# Minibinder interface with a PEGA domain-containing protein

The target was a PEGA domain-containing protein from Geothermobacter hydrogeniphilus.

Target sequence: MLVLLLFVAGCGGYYSGTTQKQTVSALQFVGNVDNARVVVDGAEPFSIASIQNYEIAPGKHSIKIYRGDRLLVNRVVFLGNHQTTEVRVP

Starting binder sequence: SAHHNALAAPLSFEYDKEKYPRFSEAVVRDFLREMRRRFRRGMPPELERMLREAERRAPRMTEDDFERFHMDFAREMRRQAQ

The two are predicted to dock like this:
């Protein structure tokens, strides 16, 4: 099927000077997304309603989903490379 | 092939921190069980070898070890699907 690749051919002289993403995966939030906020890896919470396809590195991630003060989802997710995974919001 | 649906689906795995507050051998064994269920009609030999090795390592596997193993397993699944 269609593979979504987000990369730009290298424009730097060494690997650390390249701005292209080498590998990328994604979370797709589905379900009851209104008034839900997500915390990924302890970062700044964001509203799911405004971001429904969240690009993220492959590997391990901590996902918490809140509605108001109520914690709805508290999971560790492992993502393979170049994969989009649905996260259901109760 | 007989494996096509199992190979083609995305590989993600998750554990609920209310069920497993910390990573442990039990989380690894849940993954192994899910993979054996997913490939119940047969598993490519290299994937089977990888699961057997993870099973042997499970008592001493850290979460970082498992992350690397999961990434490798997902990569091999994609390679087999091509």
């Amino acid at each position: 099927m269609l593979v979504l690749l987000l990369f730009v051919a290298g424009c730097g002289g060494y690997y650390s000077g390249t701005t292209q993403k080498q590998t990328v995966s994604a979370l797709q939030f589905v379900g009851n997304v209104d008034n839900a906020r997500v915390v990924v890896d302890g970062a700044e919470p964001f509203s799911i309603a405004s971001i429904q396809n969240y690009e993220i590195a492959p590997g391990k991630h901590s996902i918490k989903i809140y509605r108001g003060d109520r914690l709805l989802v508290n999971r560790v997710v492992f993502l393979g490379n170049h994969q989009t995974t649905e996260v259901r919001v109760p | 092939s007989a494996h096509h649906n199992a190979l083609a689906a995305p590989l993600s795995f998750e554990y609920d921190k209310e069920k497993y507050p910390r990573f442990s051998e039990a989380v690894v064994r849940d993954f192994l069980r899910e993979m054996r269920r997913r490939f119940r009609r047969g598993m490519p030999p290299e994937l089977e070898r990888m699961l057997r090795e993870a099973e042997r390592r499970a008592p001493r596997m850290t979460e970082d070890d498992f992350e690397r193993f999961h990434m490798d397993f997902a990569r091999e699944m994609r390679r087999q699907a091509q």

All structures and binding effects were computed rather than measured, and should be read as predictions.

## The first strand and fourth helix

The variant combining glutamate 14 to proline with glutamate 67 to arginine showed far poorer predicted binding than the starting design, which remained the template (the best design so far). No reliable pose emerged. In the binder's first strand, Glu14 had lain against target Arg75 and Val77, forming a salt bridge with Arg75. In its fourth helix, Glu67 had touched target Gly59, Lys60 and Phe78 and hydrogen-bonded to the Lys60 backbone. Proline may have distorted the strand, and arginine may have repelled Lys60.

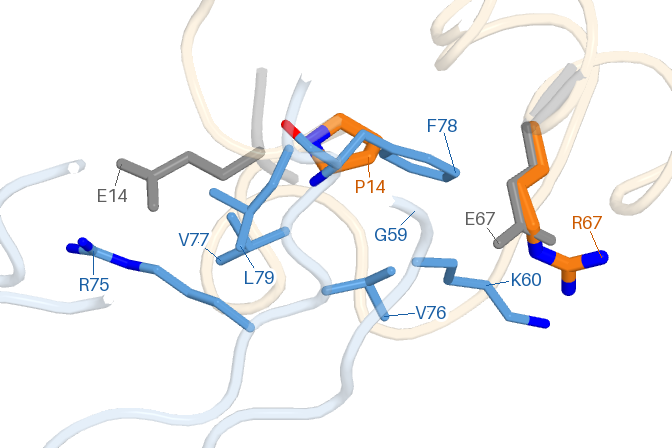
Glutamate 14 to proline and glutamate 67 to arginine, overlaid on the template's pose near target Lys60, Arg75, Val77 and Phe78, with old side chains gray, new ones orange and target residues blue. Each close-up shows one of several predicted models, with close polar atoms joined by dashes; the text follows the consensus of the predictions, so the two can differ.

As a result of mutating leucine 11 to threonine, predicted affinity increased, and this design became the template. Leu11, in the strand, had made backbone hydrogen bonds with target Gly80 and Gln83. Thr11 lost the bond to Gly80 but added packing and a side-chain hydrogen bond with Gln83. Threonine branches at its beta carbon, a shape that suits strands and may have helped it settle against Gln83.

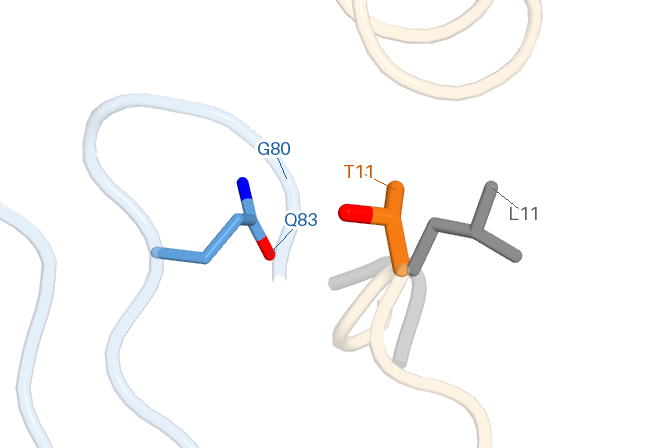
Leucine 11 to threonine, with target Gly80 and Gln83.

With tyrosine 15 changed to phenylalanine, the binder was predicted to bind worse, and the template was kept. Like the tyrosine, Phe15 paired its backbone with target Val76 and rested on Val76 and Phe78, although binder Glu63 lost contact with Phe78. The hydroxyl may have helped position neighboring side chains, but the contacts at position 15 did not explain the loss.

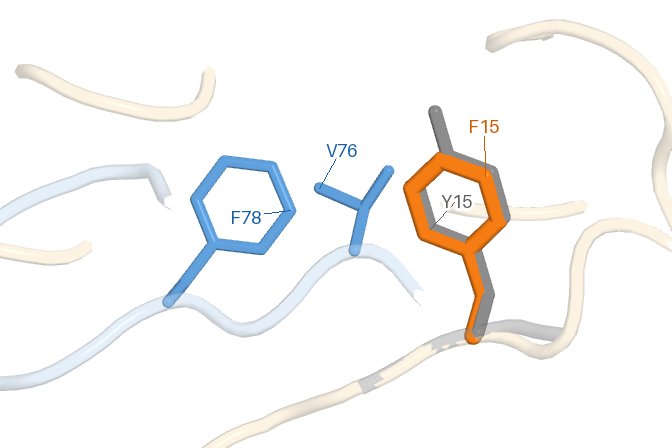
Tyrosine 15 to phenylalanine, with target Val76 and Phe78.

Mutating histidine 70 to arginine made predicted binding far weaker, so the mutation was dropped. His70 had reached from the helix to target Phe78 and Leu79, whereas the variant could not be placed with confidence. A long, charged side chain was probably a poor match for this hydrophobic patch.

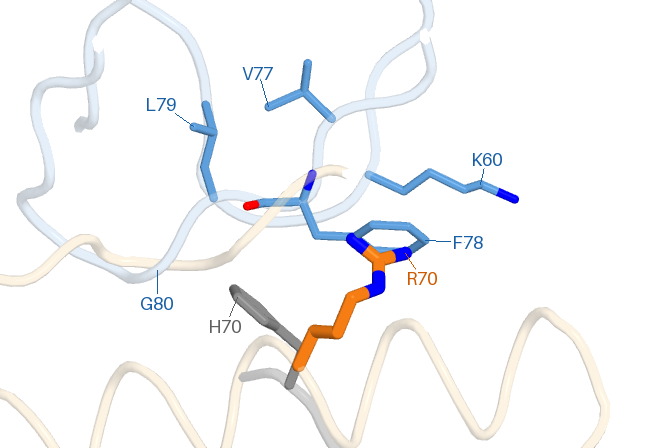
Histidine 70 to arginine, overlaid on the template's pose near target Phe78 and Leu79.

The variant with lysine 17 to tyrosine and histidine 70 to tryptophan showed far poorer predicted binding and was set aside. In the loop after the strand, Tyr17 kept the lysine's backbone bond and packing with target Asn74 but lost Val76. Trp70 still covered target Phe78 and Leu79, and added contact with Gly80 and a hydrogen bond to the Leu79 backbone. Binder Asp16 gained a salt bridge with target Arg75, while Thr11 traded its side-chain bond to Gln83 for backbone pairing with Gly80. These contacts did not account for so large a decline, though the added bulk may have strained the fit.

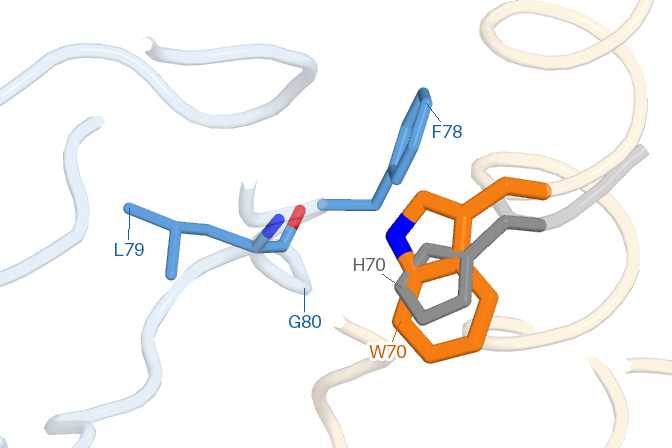
Histidine 70 to tryptophan, with target Phe78, Leu79 and Gly80.

After mutation of threonine 11 to phenylalanine and methionine 71 to arginine, predicted affinity decreased, and the template stood. Phe11 gave up the threonine's side-chain interactions with target Gln83, leaving backbone bonds to Gly80 and Gln83. Met71, in the helix, had leaned on target Pro58, but Arg71 found no stable partner. Either loss could have been responsible.

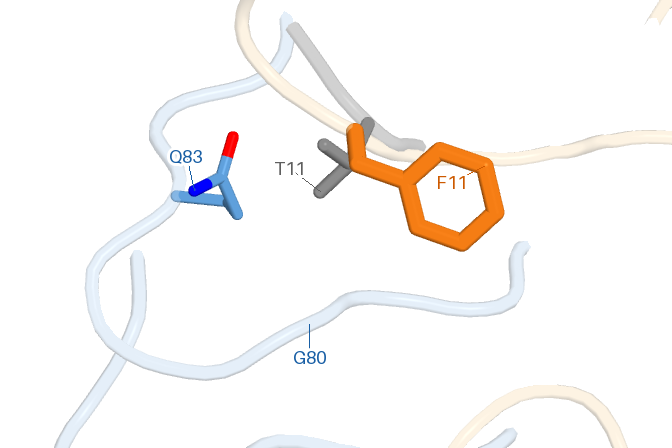
Threonine 11 to phenylalanine, with target Gly80 and Gln83.

## The surface around target Phe78

Carrying glutamate 14 to tyrosine and tyrosine 15 to glutamine, the binder was predicted to bind far worse, and neither mutation was retained. Its pose was uncertain. Tyr14 could not reproduce the salt bridge with target Arg75, and Gln15 lacked the ring that had covered target Val76 and Phe78. The strand probably needed these side chains in addition to its backbone pairing.

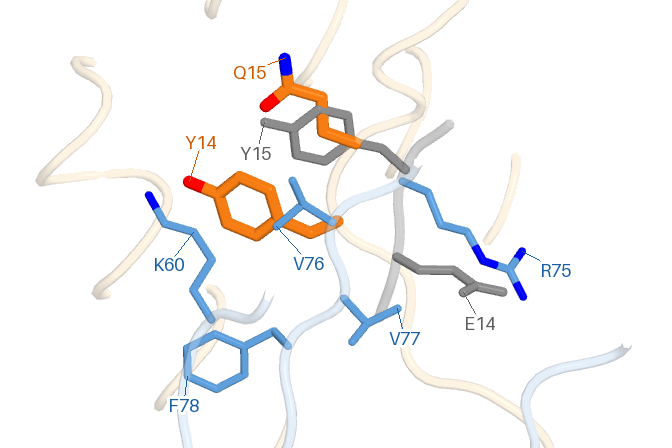
Glutamate 14 to tyrosine and tyrosine 15 to glutamine, with target Arg75, Val76, Val77 and Phe78.

Mutating phenylalanine 66 to tyrosine and arginine 78 to glutamine made predicted binding far weaker, and the design was discarded. No dependable pose was found. From the helix, binder Phe66 had pressed against target Phe78, and binder Arg78 against target His82. A hydroxyl at position 66 may have been hard to bury in nonpolar surroundings, although the two effects were not separated.

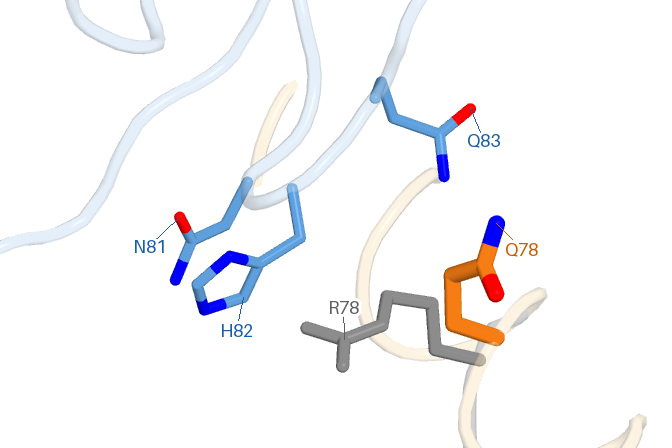
Arginine 78 to glutamine, overlaid on the template's pose near target Asn81, His82 and Gln83.

The variant with phenylalanine 13 to alanine and glutamate 67 to alanine showed far poorer predicted binding and was not kept. The model gave it no clear placement. Binder Phe13 had both paired its backbone with target Phe78 and packed against it, while Glu67 had engaged Phe78 and Lys60. Shortening both side chains presumably left the target's ring poorly covered.

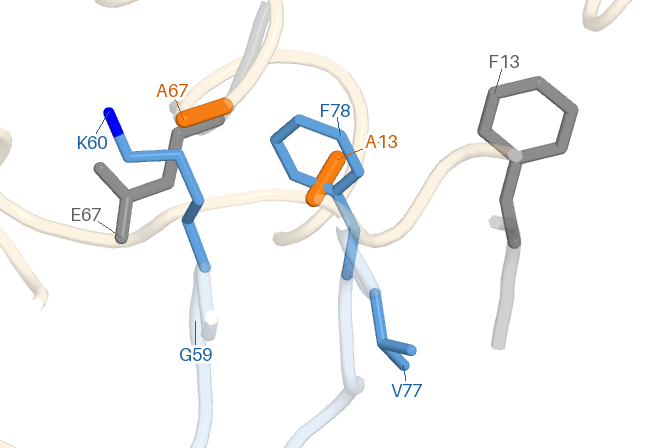
Phenylalanine 13 to alanine and glutamate 67 to alanine, overlaid on the template's pose near target Lys60 and Phe78.

As a result of mutating phenylalanine 66 to aspartate and arginine 78 to methionine, predicted affinity fell sharply, and the template was unchanged. The pose was again unreliable. Aspartate put a charge where the binder's ring had met target Phe78, and methionine replaced the arginine beside target His82. Burying that charge was the likelier problem, and it may also have disturbed the binder's fold.

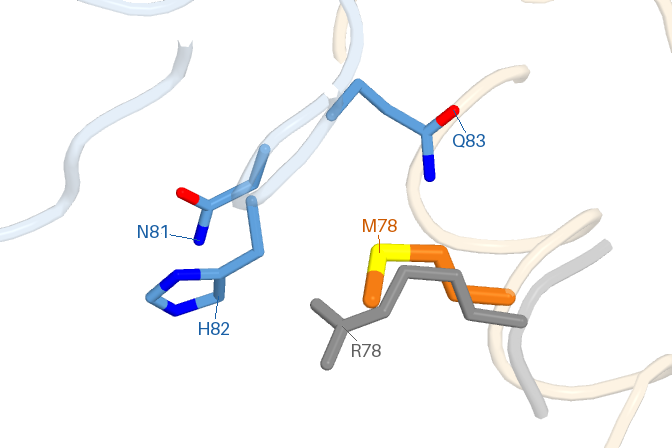
Arginine 78 to methionine, overlaid on the template's pose near target Asn81, His82 and Gln83.

With alanine 9 changed to glycine and histidine 70 to phenylalanine, the binder was predicted to bind better, and both mutations entered the template. Ala9, in the loop before the strand, had made no lasting contact, and Gly9 only grazed target Gln83. Phe70 covered target Phe78 and Leu79 as histidine had, but its nonpolar ring plausibly suited them better, without the bulk of tryptophan. Binder Met71 gained contact with target Gly80, and Thr11 exchanged its side-chain bond to Gln83 for backbone pairing with Gly80. Neither mutation could be credited alone.

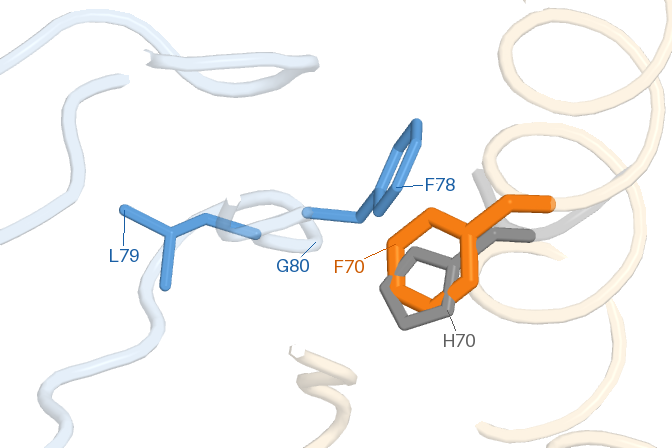
Histidine 70 to phenylalanine, with target Phe78, Leu79 and Gly80.

## The rim of the interface

Mutating arginine 78 to glutamate made predicted binding little different, and the template kept its arginine. Binder Arg78 had skimmed target Asn81, His82 and Gln83, and Glu78 skimmed just Asn81 and His82. Tolerance of a charge reversal suggested that this position mattered little, pointing to position 66 as the likelier cause of the losses in the earlier paired mutations.

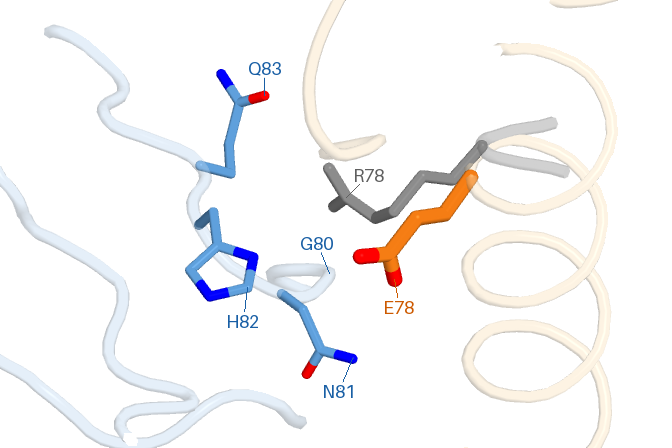
Arginine 78 to glutamate, with target Asn81, His82 and Gln83.

The alanine 6 to proline variant showed essentially unchanged predicted binding and was not carried forward. Neither residue, in the binder's first helix, made sustained contact with the target. Proline often disrupts helices, but any local distortion apparently did not reach the interface.

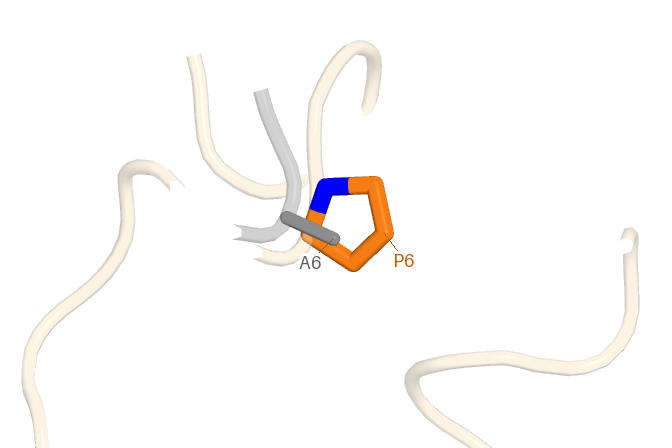
Alanine 6 to proline, with no target residue near enough to be drawn.

After mutation of proline 10 to glycine and serine 12 to alanine, predicted affinity held about level, and the template stayed. Pro10, in the loop, had brushed target Gln83 and Thr84, while Gly10 brushed only Gln83. In the strand, Ala12 replaced the serine's hydrogen bond to target Thr85 with packing on Gln83. Binder Thr11 lost its packing there, and Arg78 settled against target His82. These small exchanges may have offset one another.

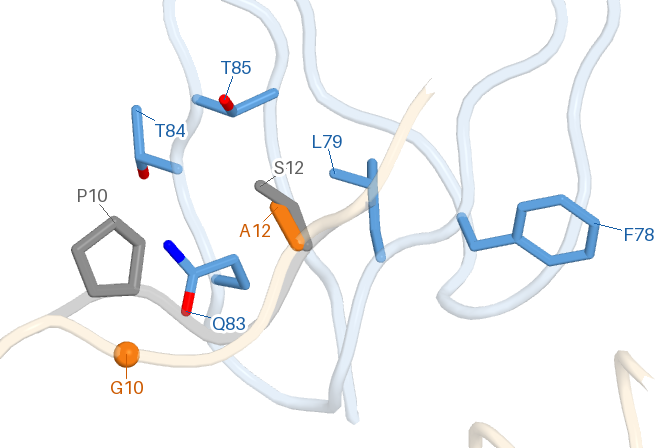
Proline 10 to glycine and serine 12 to alanine, with target Gln83, Thr84 and Thr85.

With glycine 9 changed to glutamine, the binder was predicted to bind about as well as before, and glycine was retained. Gln9 lost the faint contact with target Gln83, while binder Arg78 gained packing on target His82. Glycine thus appeared dispensable, which indirectly favored Phe70 as the source of their joint improvement.

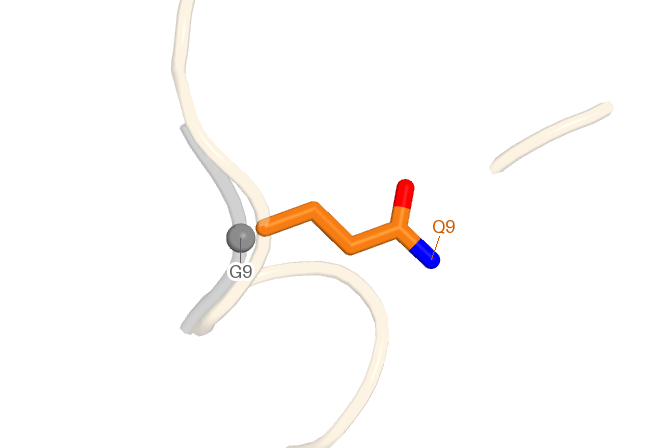
Glycine 9 to glutamine, with no target residue near enough to be drawn.

## Helix packing and strand pairing

Mutating glutamate 63 to leucine and phenylalanine 66 to leucine made predicted binding far weaker, and both mutations were dropped. The complex had no well-defined pose. In the helix, Glu63 had formed a salt bridge with target Lys60 and touched both Lys60 and Phe78, while Phe66 had packed against Phe78. Leucine supplied neither the charge nor the flat ring, suggesting that hydrophobicity alone was insufficient.

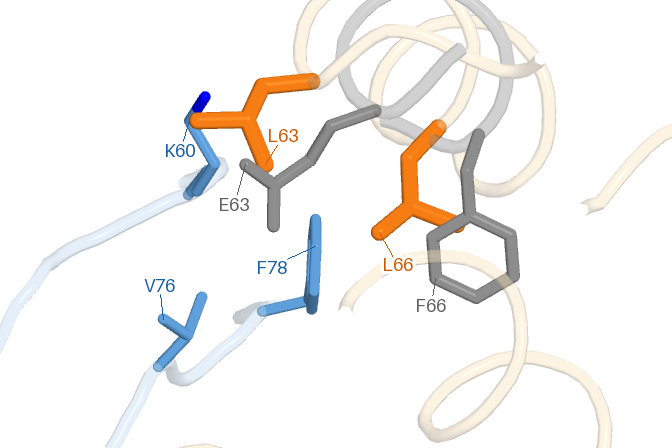
Glutamate 63 to leucine and phenylalanine 66 to leucine, overlaid on the template's pose near target Lys60, Val76 and Phe78.

The variant with proline 10 to arginine and tyrosine 15 to glutamate showed far poorer predicted binding and was set aside. The binder adopted a different pose, in which neither new residue held contact with the target. Pro10 had been marginal, but Tyr15 had anchored the strand on target Val76 and Phe78, so placing a charge against that nonpolar surface was the more plausible cause.

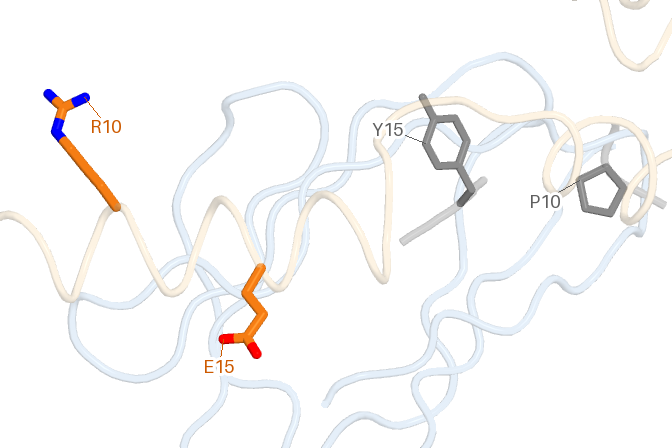
Proline 10 to arginine and tyrosine 15 to glutamate, with the template overlaid on the variant's pose and no target residue near enough to be drawn.

As a result of mutating threonine 11 to phenylalanine and glutamate 63 to tryptophan, predicted affinity decreased steeply, and the template stood. Phe11 kept the backbone bonds to target Gly80 and Gln83 but did not pack against Gln83. Trp63 spread across target Lys60, Val76 and Phe78 but forfeited the Lys60 salt bridge. Binder Ser12 gained contact with target Leu79, and Met71 left Gly80. The broader packing apparently did not compensate for the losses.

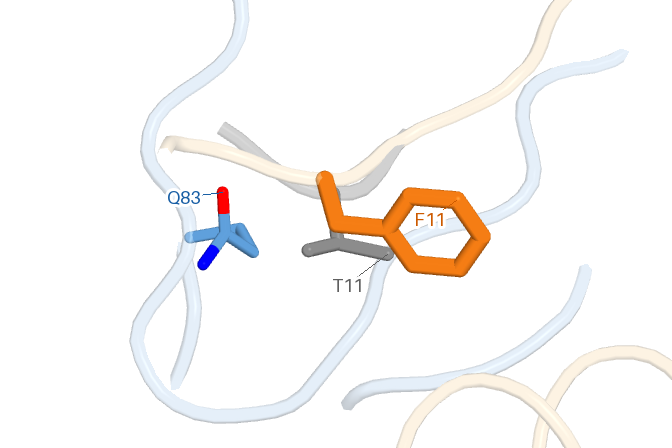
Threonine 11 to phenylalanine, with target Gln83.

With threonine 11 changed to isoleucine, the binder was predicted to bind much the same, and threonine was kept. Ile11 preserved the backbone bonds to target Gly80 and Gln83 as well as the packing on Gln83. Both residues are beta-branched, unlike leucine and phenylalanine, so shape probably mattered more here than the hydroxyl.

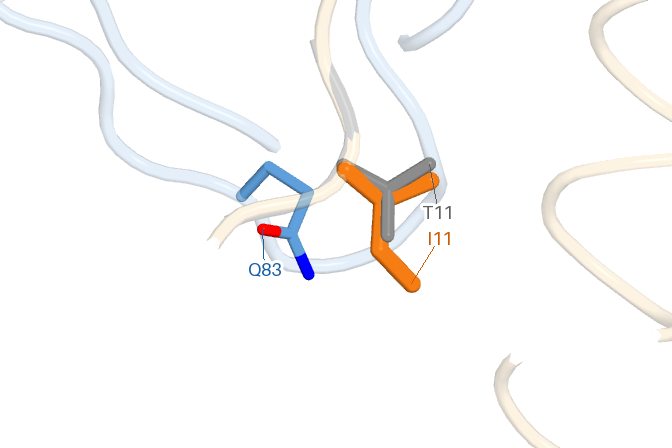
Threonine 11 to isoleucine, with target Gln83.

## The complete interface

The best design carried alanine 9 to glycine, leucine 11 to threonine and histidine 70 to phenylalanine. It was predicted to bind better than the starting design, with a confidently modeled interface.

Final binder sequence: SAHHNALAGPTSFEYDKEKYPRFSEAVVRDFLREMRRRFRRGMPPELERMLREAERRAPRMTEDDFERFFMDFAREMRRQAQ

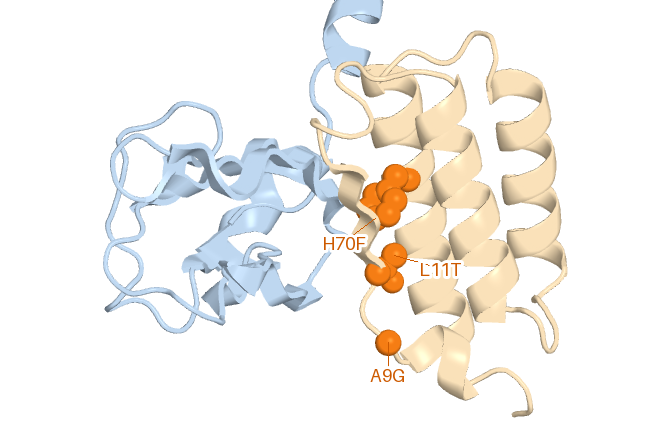
The whole final complex, with the target pale blue, the binder pale orange and side chains that differ from the start shown as orange spheres.

The predictions favored a binder strand, from position 11 to the loop at 17, that paired its backbone with target Gly80, Phe78, Val76 and Asn74. Along it, they favored a beta-branched residue at 11 against target Gln83, glutamate at 14 opposite Arg75, and tyrosine rather than phenylalanine at 15.

Target Phe78 was the center of the modeled interface, enclosed by binder Phe13, Tyr15, Phe66 and Phe70. Beside it, the favored helix presented acidic residues to target Lys60, with Glu63 and Asp64 forming salt bridges and Glu67 bonding to its backbone. Binder positions 6, 9, 10, 12 and 78 tolerated at least some substitution.

The predictions disfavored charged replacements for the binder's rings around target Phe78, removal of the glutamates facing Lys60 and Arg75, and large aromatics at 11 or tryptophan at 70. Most of these warnings came from paired mutations, so the contribution of each position remained an inference.